# Reshaping a minibinder against arsenate reductase

A tyrosine, able to offer both an aromatic ring and hydrogen bonds, sits on a strand of the target, an arsenate reductase from Gammaproteobacteria. The design made against this protein was a helical minibinder of 76 residues. Every structure and outcome here was computed, with nothing measured in a lab.

Target sequence: MMSIIKIYGIRNCDTVKKALKYLINKNIPHQYIDLRTDSISENEFKTMLDVIGLEILINKRSTTFRSLTEYEKKNINYELVLKFPTLIKRPVLVQDKRIMVGFNEKEYANFLVN

Starting binder: QDRAELAAAFASNFRHYGAPIAIQQIANLGRFGGRELFLFYARQYLRDIRELSRRERRRSLRELRRVIREFLRRQQ

In silico complex, binder last:
Amino acid sequence: MMSIIKIYGIRNCDTVKKALKYLINKNIPHQYIDLRTDSISENEFKTMLDVIGLEILINKRSTTFRSLTEYEKKNINYELVLKFPTLIKRPVLVQDKRIMVGFNEKEYANFLVN
Amino acid sequence: QDRAELAAAFASNFRHYGAPIAIQQIANLGRFGGRELFLFYARQYLRDIRELSRRERRRSLRELRRVIREFLRRQQ
Repeated sequence: MMSIIKIYGIRNCDTVKKALKYLINKNIPHQYIDLRTDSISENEFKTMLDVIGLEILINKRSTTFRSLTEYEKKNINYELVLKFPTLIKRPVLVQDKRIMVGFNEKEYANFLVN
Repeated sequence: QDRAELAAAFASNFRHYGAPIAIQQIANLGRFGGRELFLFYARQYLRDIRELSRRERRRSLRELRRVIREFLRRQQ
């Protein structure tokens, strides 16, 4: 009925580690997608933008973002995200059109119920 | 859930988490997930461990046998 939970992240990020541990320990069926090694599809990226928007999705406080040219900062696109996956806030939790960013146990529990 | 999606998720998770986490997930399915899904994931596990070293493959098989034995006992 509902699609499997997908979680996007990078393994060496503490917040991602906490989220994965939560899903595994709670026996939540899910697919982990590594932003560096698995490559996010363009359609997946566009869906994230459509649902939560650039302001929520992009980590503007990251060193990576701050190193971008002004043109790049104003024109974040799929090619740039593939080149610099750390531009995306982590983790991103997805089920169909429901998308959230970051990890909080209470928020995850609420998301997974509904 | 779609069996094709579950198979893809298991394969991805085996690649990223490894055999020790995969066997934990199969054991949990044996308690809560039903016979068909348990057997499906057990077969996927058998395929995926073929790529491990000989020592790791033997350990993984030992773990799977233990998990299957416990599953069969619960069927009683």

## 1. L6Q, H16R and F32R

The first variant combined L6Q and H16R in binder helix 1 with F32R in helix 2, and it ranked worse than the start. Neither design could be placed reliably on the target, so contacts could not explain the difference.

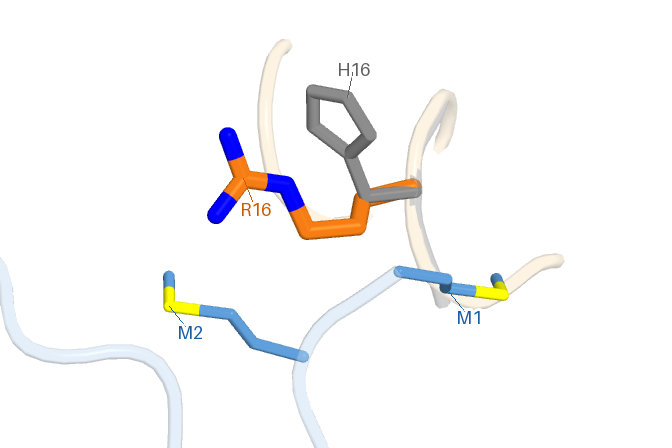
H16R near target Met1 and Met2, with the old binder laid onto the new pose, the old side chain gray, the new one orange and target residues blue. The close-ups each come from a single predicted structure, whose polar contacts are dashed; only those that persist from model to model count as bonds in the text.

## 2. H16N

On its own, H16N was predicted to weaken binding. Exchanging the binder's imidazole ring for a smaller amide left its position uncertain, and the start remained the running best.

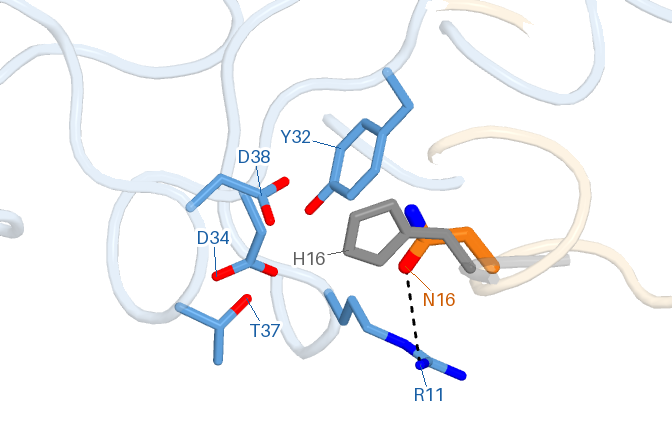
H16N beside target Arg11, Tyr32, Asp34, Thr37 and Asp38.

## 3. Q24E

With Q24E in helix 2, predicted affinity rose sharply. The binder now had a well-defined pose, in which its Glu24 lay against target Lys21 and formed a salt bridge with it. Glutamate is about the size of glutamine, so the new negative charge probably made the difference. This variant became the running best.

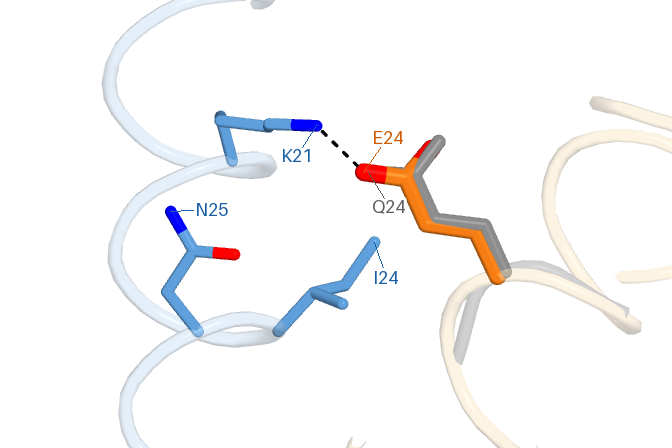
Q24E near target Lys21, Ile24 and Asn25, with the old binder laid onto the new pose.

## 4. L29N and Y41M

Pairing L29N in helix 2 with Y41M in helix 3 ranked far worse. Binder Leu29 had rested against target Asn27, while binder Tyr41 had only grazed target Pro29. The variant had no dependable pose. Losing the leucine's packing seemed the likelier cause, although neither mutation was tested alone.

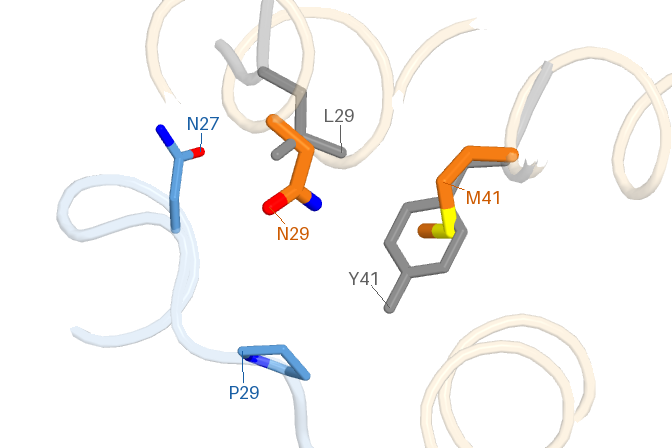
L29N and Y41M near target Asn27 and Pro29, with the variant laid onto the earlier pose.

## 5. H16N and N28S

Together, H16N and N28S were expected to reduce affinity. Binder His16 had packed against target Tyr32 and Asp34 and hydrogen-bonded to Asp38. Asparagine gave up the Asp34 contact but added a bond to target Arg11. In helix 2, the shorter Ser28 kept bonds to target Ile24 and Asn27 and leaned on Ile24, but lost hold of Asn25. New contacts from binder Ser12 and Gln25 evidently did not compensate, and the pair was dropped.

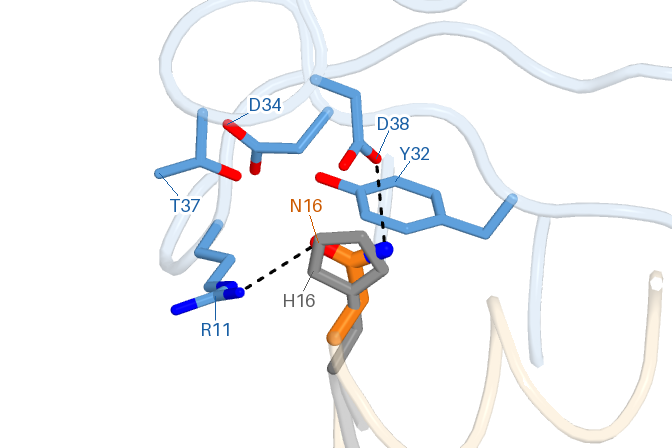
H16N among target Arg11, Tyr32, Asp34, Thr37 and Asp38.

## 6. H16N, I21Y and F32N

The variant carrying H16N, I21Y and F32N was predicted to bind better, and all three mutations were kept. In helix 2, Ile21 had scarcely reached target Ile24, whereas Tyr21 packed against target Leu20 and Ile24 and hydrogen-bonded to His30. Binder Asn16 again bonded to target Arg11 and Asp38, and binder position 32 still only brushed target Asn27.

Elsewhere, binder Ser12 gained contacts with target Gln31 and Tyr32, binder Tyr17 met target Arg11, and binder Gln1 lost its packing against target Pro29. Tyrosine's large ring and polar tip plausibly suited the mixed surface facing position 21, but its contribution was not isolated.

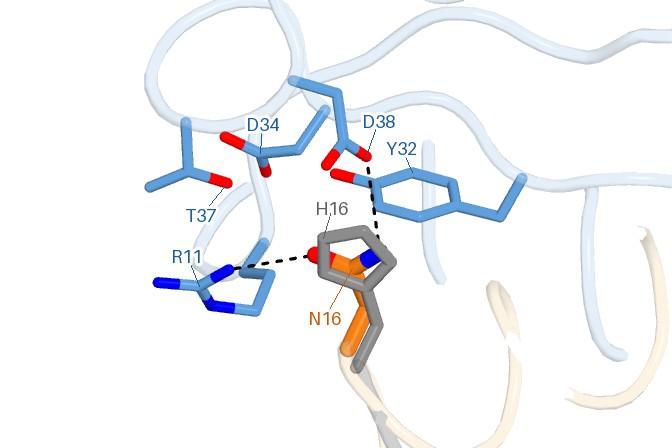
H16N with target Arg11, Tyr32, Asp34, Thr37 and Asp38.

## 7. L6D and L37F

Predicted affinity fell steeply with L6D in helix 1 and L37F in helix 3. Binder Leu6 had covered target Pro29, which binder Leu37 touched only lightly, and afterward the pose was uncertain. A charged aspartate would be a poor partner for proline's nonpolar ring, though the bulkier phenylalanine may also have interfered.

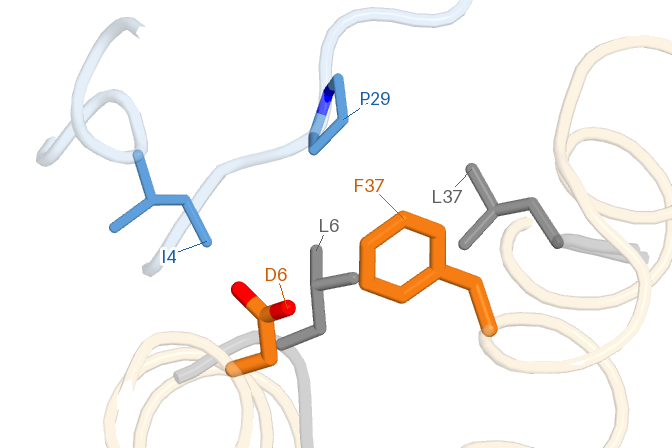
L6D and L37F near target Ile4 and Pro29.

## 8. N13G, Y17R and E24K

Combining N13G, Y17R and E24K ranked far worse. Binder Asn13 had hydrogen-bonded to the backbone of target His30 and Tyr32, binder Tyr17 had packed against target Arg11, Leu20 and Tyr32, and binder Glu24 had paired with target Lys21. No reliable pose survived. Any of the mutations could have been responsible: glycine removed the bonding amide, while the others put positive charges near positive target residues.

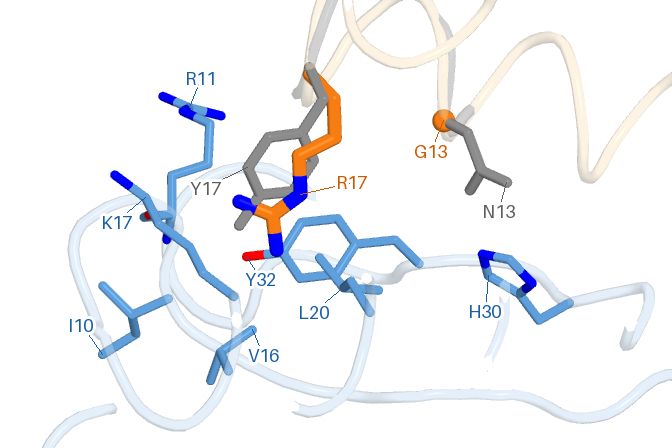
Y17R and N13G near target Arg11, Leu20, His30 and Tyr32, with the variant laid onto the earlier pose.

## 9. N13D and R15M

N13D and R15M, both in helix 1, were predicted to weaken binding greatly, and the binder's placement again became unclear. Unlike asparagine, aspartate cannot donate side-chain hydrogen bonds to the target strand's carbonyls. Methionine, being uncharged, could not replace the salt bridge from binder Arg15 to target Asp38. Either loss might have accounted for the result.

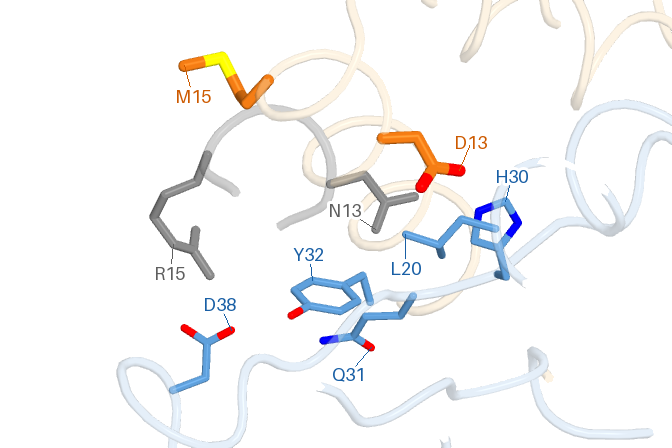
N13D and R15M near target His30, Gln31, Tyr32 and Asp38, with the variant laid onto the earlier pose.

## 10. Y17L and N28S

Y17L with N28S ranked better and became the running best. Binder Leu17 preserved the tyrosine's packing against target Arg11, Leu20 and Tyr32, while its neighbor Asn16 gained a backbone hydrogen bond to target Arg11 and a bond to Thr37. Perhaps the smaller leucine let helix 1 settle closer. Binder Ser28 held target Ile24 and Asn27 but released Asn25. Because N28S also appeared in the lower-ranked variant 5, serine could not be called a gain in itself.

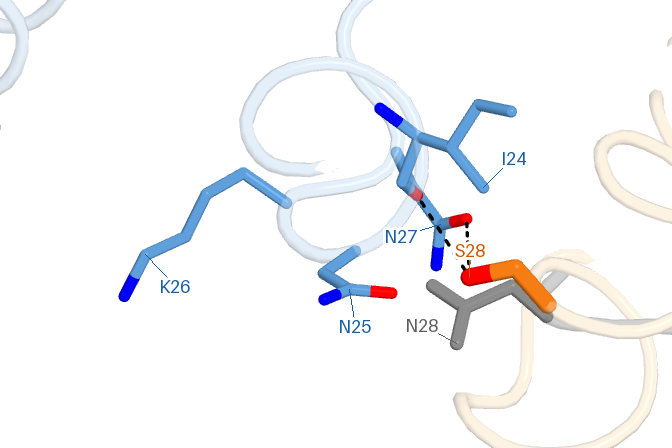
N28S beside target Ile24, Asn25, Lys26 and Asn27.

## 11. G34P, E36A and A42S

G34P in a binder loop, with E36A and A42S in helix 3, was expected to reduce affinity severely. None of these positions made lasting contact with the target before or after, so the effect was presumably indirect, perhaps from proline restricting the turn. Binder Leu6 came away from target Pro29 and binder Ser28 from target Ile24, while binder Gln25 picked up target His30.

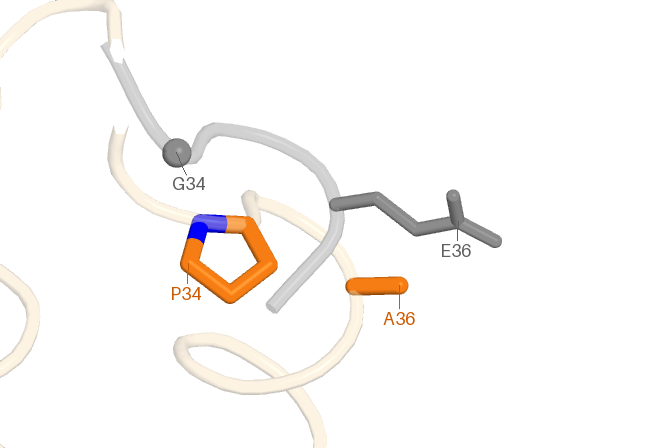
G34P and E36A, with the old binder laid onto the new pose and no target residue close enough to draw.

## 12. E5L, Q25K and S28L

With E5L, Q25K and S28L, the design was predicted to bind far worse. Binder position 5 still packed against target Ile4, but binder Lys25 only skimmed target Ile24, where glutamine had rested. Binder Leu28 lay against target Ile24 and Asn25 without any of serine's hydrogen bonds. Binder Leu29 also lost target Asn27, and binder Ser12 its bond to target Tyr32. Nonpolar bulk at position 28 may have disrupted the polar fit there.

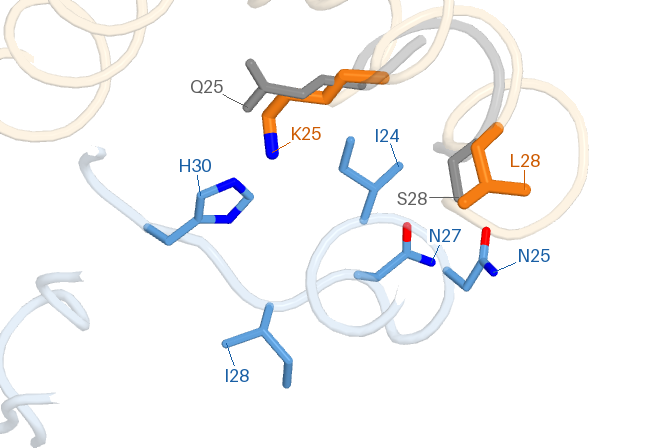
S28L and Q25K near target Ile24, Asn25, Asn27, Ile28 and His30.

## 13. N16M and Y21V

N16M plus Y21V brought a large fall in predicted affinity. Binder Met16 kept the backbone bond to target Arg11 and packed against Tyr32 and Asp34, but forfeited the bonds to Thr37 and Asp38. The short binder Val21 lost target Leu20 and His30 and hardly reached Ile24. Both mutations removed polar contacts, and both may have contributed.

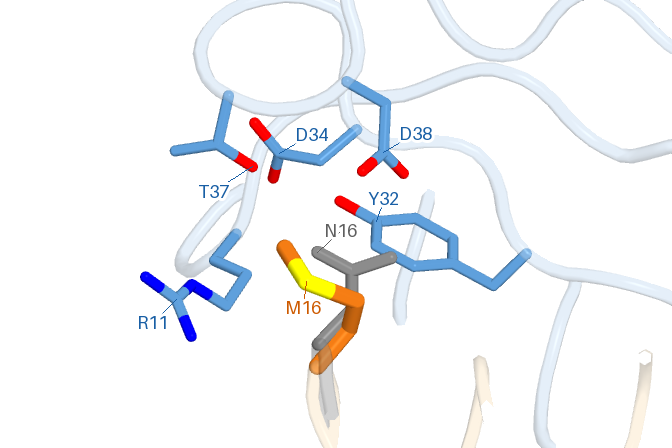
N16M among target Arg11, Tyr32, Asp34, Thr37 and Asp38.

## 14. E5L, L17Y and L29N

The combination of E5L, L17Y and L29N ranked far worse and left no trustworthy pose. Binder Leu5 and Tyr17 had each appeared in designs with a defined pose, whereas neither variant containing L29N had one. That suggested, without proving, that the packing of binder Leu29 against target Asn27 mattered.

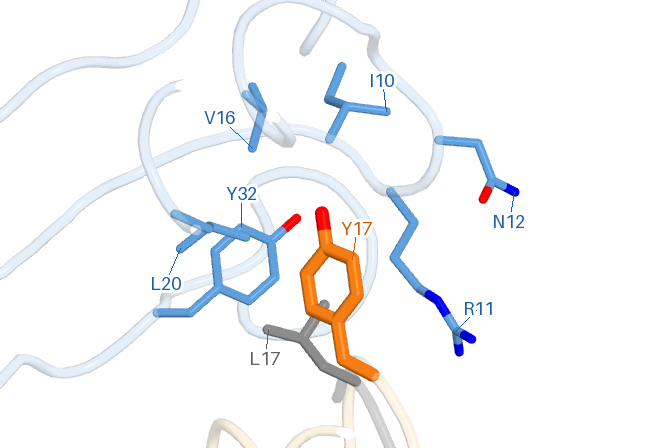
L17Y near target Arg11, Val16, Leu20 and Tyr32.

## 15. L17V, L29F and R31L

L17V, L29F and R31L were predicted to weaken binding substantially. Binder Val17 retained target Tyr32 but no longer reached Arg11 or Leu20. Binder Phe29 spread beyond target Asn27 onto Ile24, Ile28, Pro29 and His30, while binder position 31 stayed out of steady contact. The wider footprint did not rescue the variant, possibly because valine was too short and less suited to a helix.

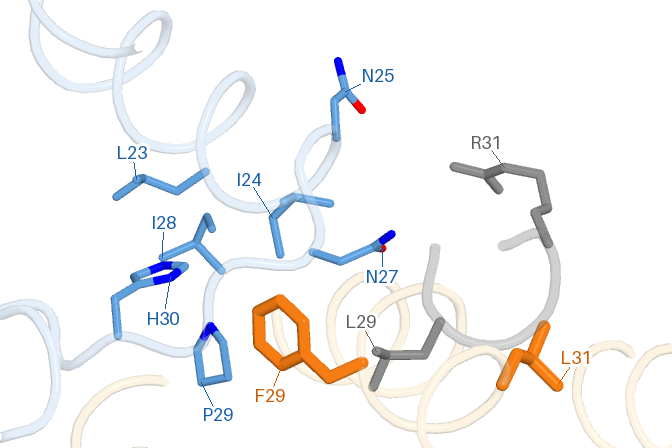
L29F and R31L with target Ile24, Asn27, Ile28, Pro29 and His30.

## 16. Q1N and Q25I

Predicted affinity was essentially unchanged by Q1N and Q25I, and neither was kept. At the binder's tip, Asn1 replaced glancing contacts with a hydrogen bond to the backbone of target Met2. Binder Ile25 packed against target Ile24 as glutamine had. Any gain may have been offset as binder Ser12 lost its bond to target Tyr32 and binder Leu17 left target Leu20.

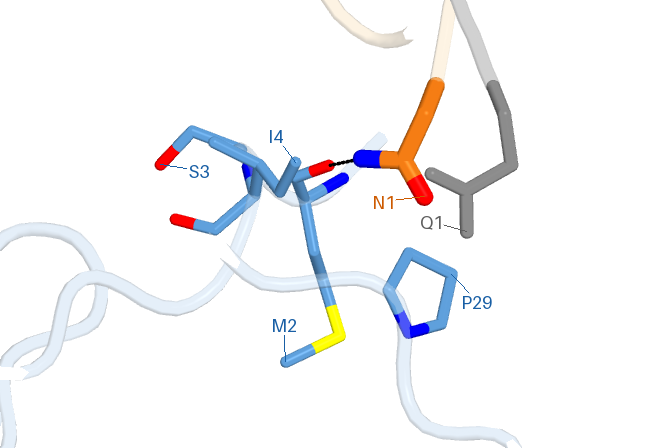
Q1N near target Met2, Ser3, Ile4 and Pro29.

## 17. P20D, Q25I and N32R

P20D, Q25I and N32R, all in helix 2, ranked about level with the running best, which stayed in place. Binder position 20 made no steady contact either way, and binder Ile25 again met target Ile24. The longer binder Arg32 hydrogen-bonded to the backbone of target Asn25, while binder Ser12 lost its bond to target Tyr32, perhaps an even trade.

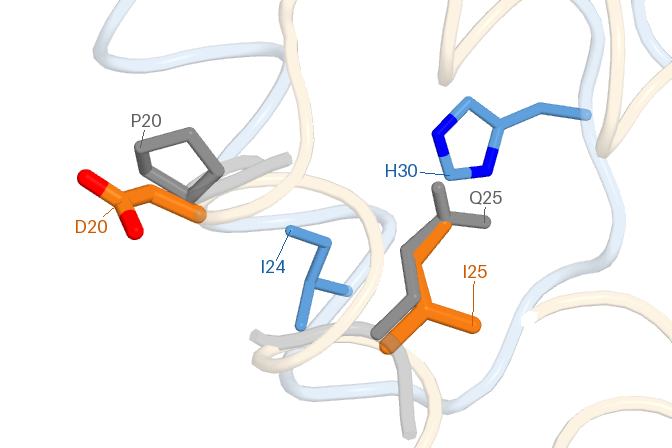
Q25I and P20D with target Ile24 and His30.

## What this target wants from a binder

The overall best was variant 10, which carried H16N, Y17L, I21Y, Q24E, N28S and F32N. It ranked far better than the start and had a confidently predicted interface.

Final binder: QDRAELAAAFASNFRNLGAPYAIEQIASLGRNGGRELFLFYARQYLRDIRELSRRERRRSLRELRRVIREFLRRQQ

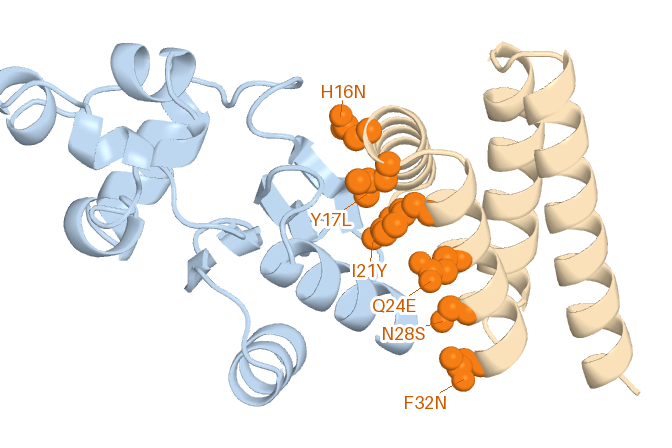
The final complex, with the target pale blue, the binder pale orange and side chains that differ from the start as orange spheres.

Along binder helix 1, the predictions favored leucine at position 6 against target Pro29, and at 17 against target Arg11, Leu20 and Tyr32. Between them they favored polar side chains: Asn13 bonding to the target strand's backbone, Arg15 pairing with target Asp38, and Asn16 reaching target Thr37 and Asp38, though H16N advanced only alongside I21Y and F32N.

On helix 2, the clearest preference was for Glu24, the only gain traced to a single mutation. It first paired with target Lys21, although only its packing against target Ile24 remained in the final model. The predictions also favored a large, hydrogen-bonding aromatic at binder position 21, a small polar residue at 28, and leucine at 29 against target Asn27. Binder positions 1, 20, 25 and 32 tolerated some change.

Judged from combined mutations, the predictions disfavored charge at binder position 6, positive charge at 17 or 24, short valines at 17 or 21, loss of the amide at 13, nonpolar replacements at 15, 16 or 28, asparagine at 29, and proline in the loop at 34.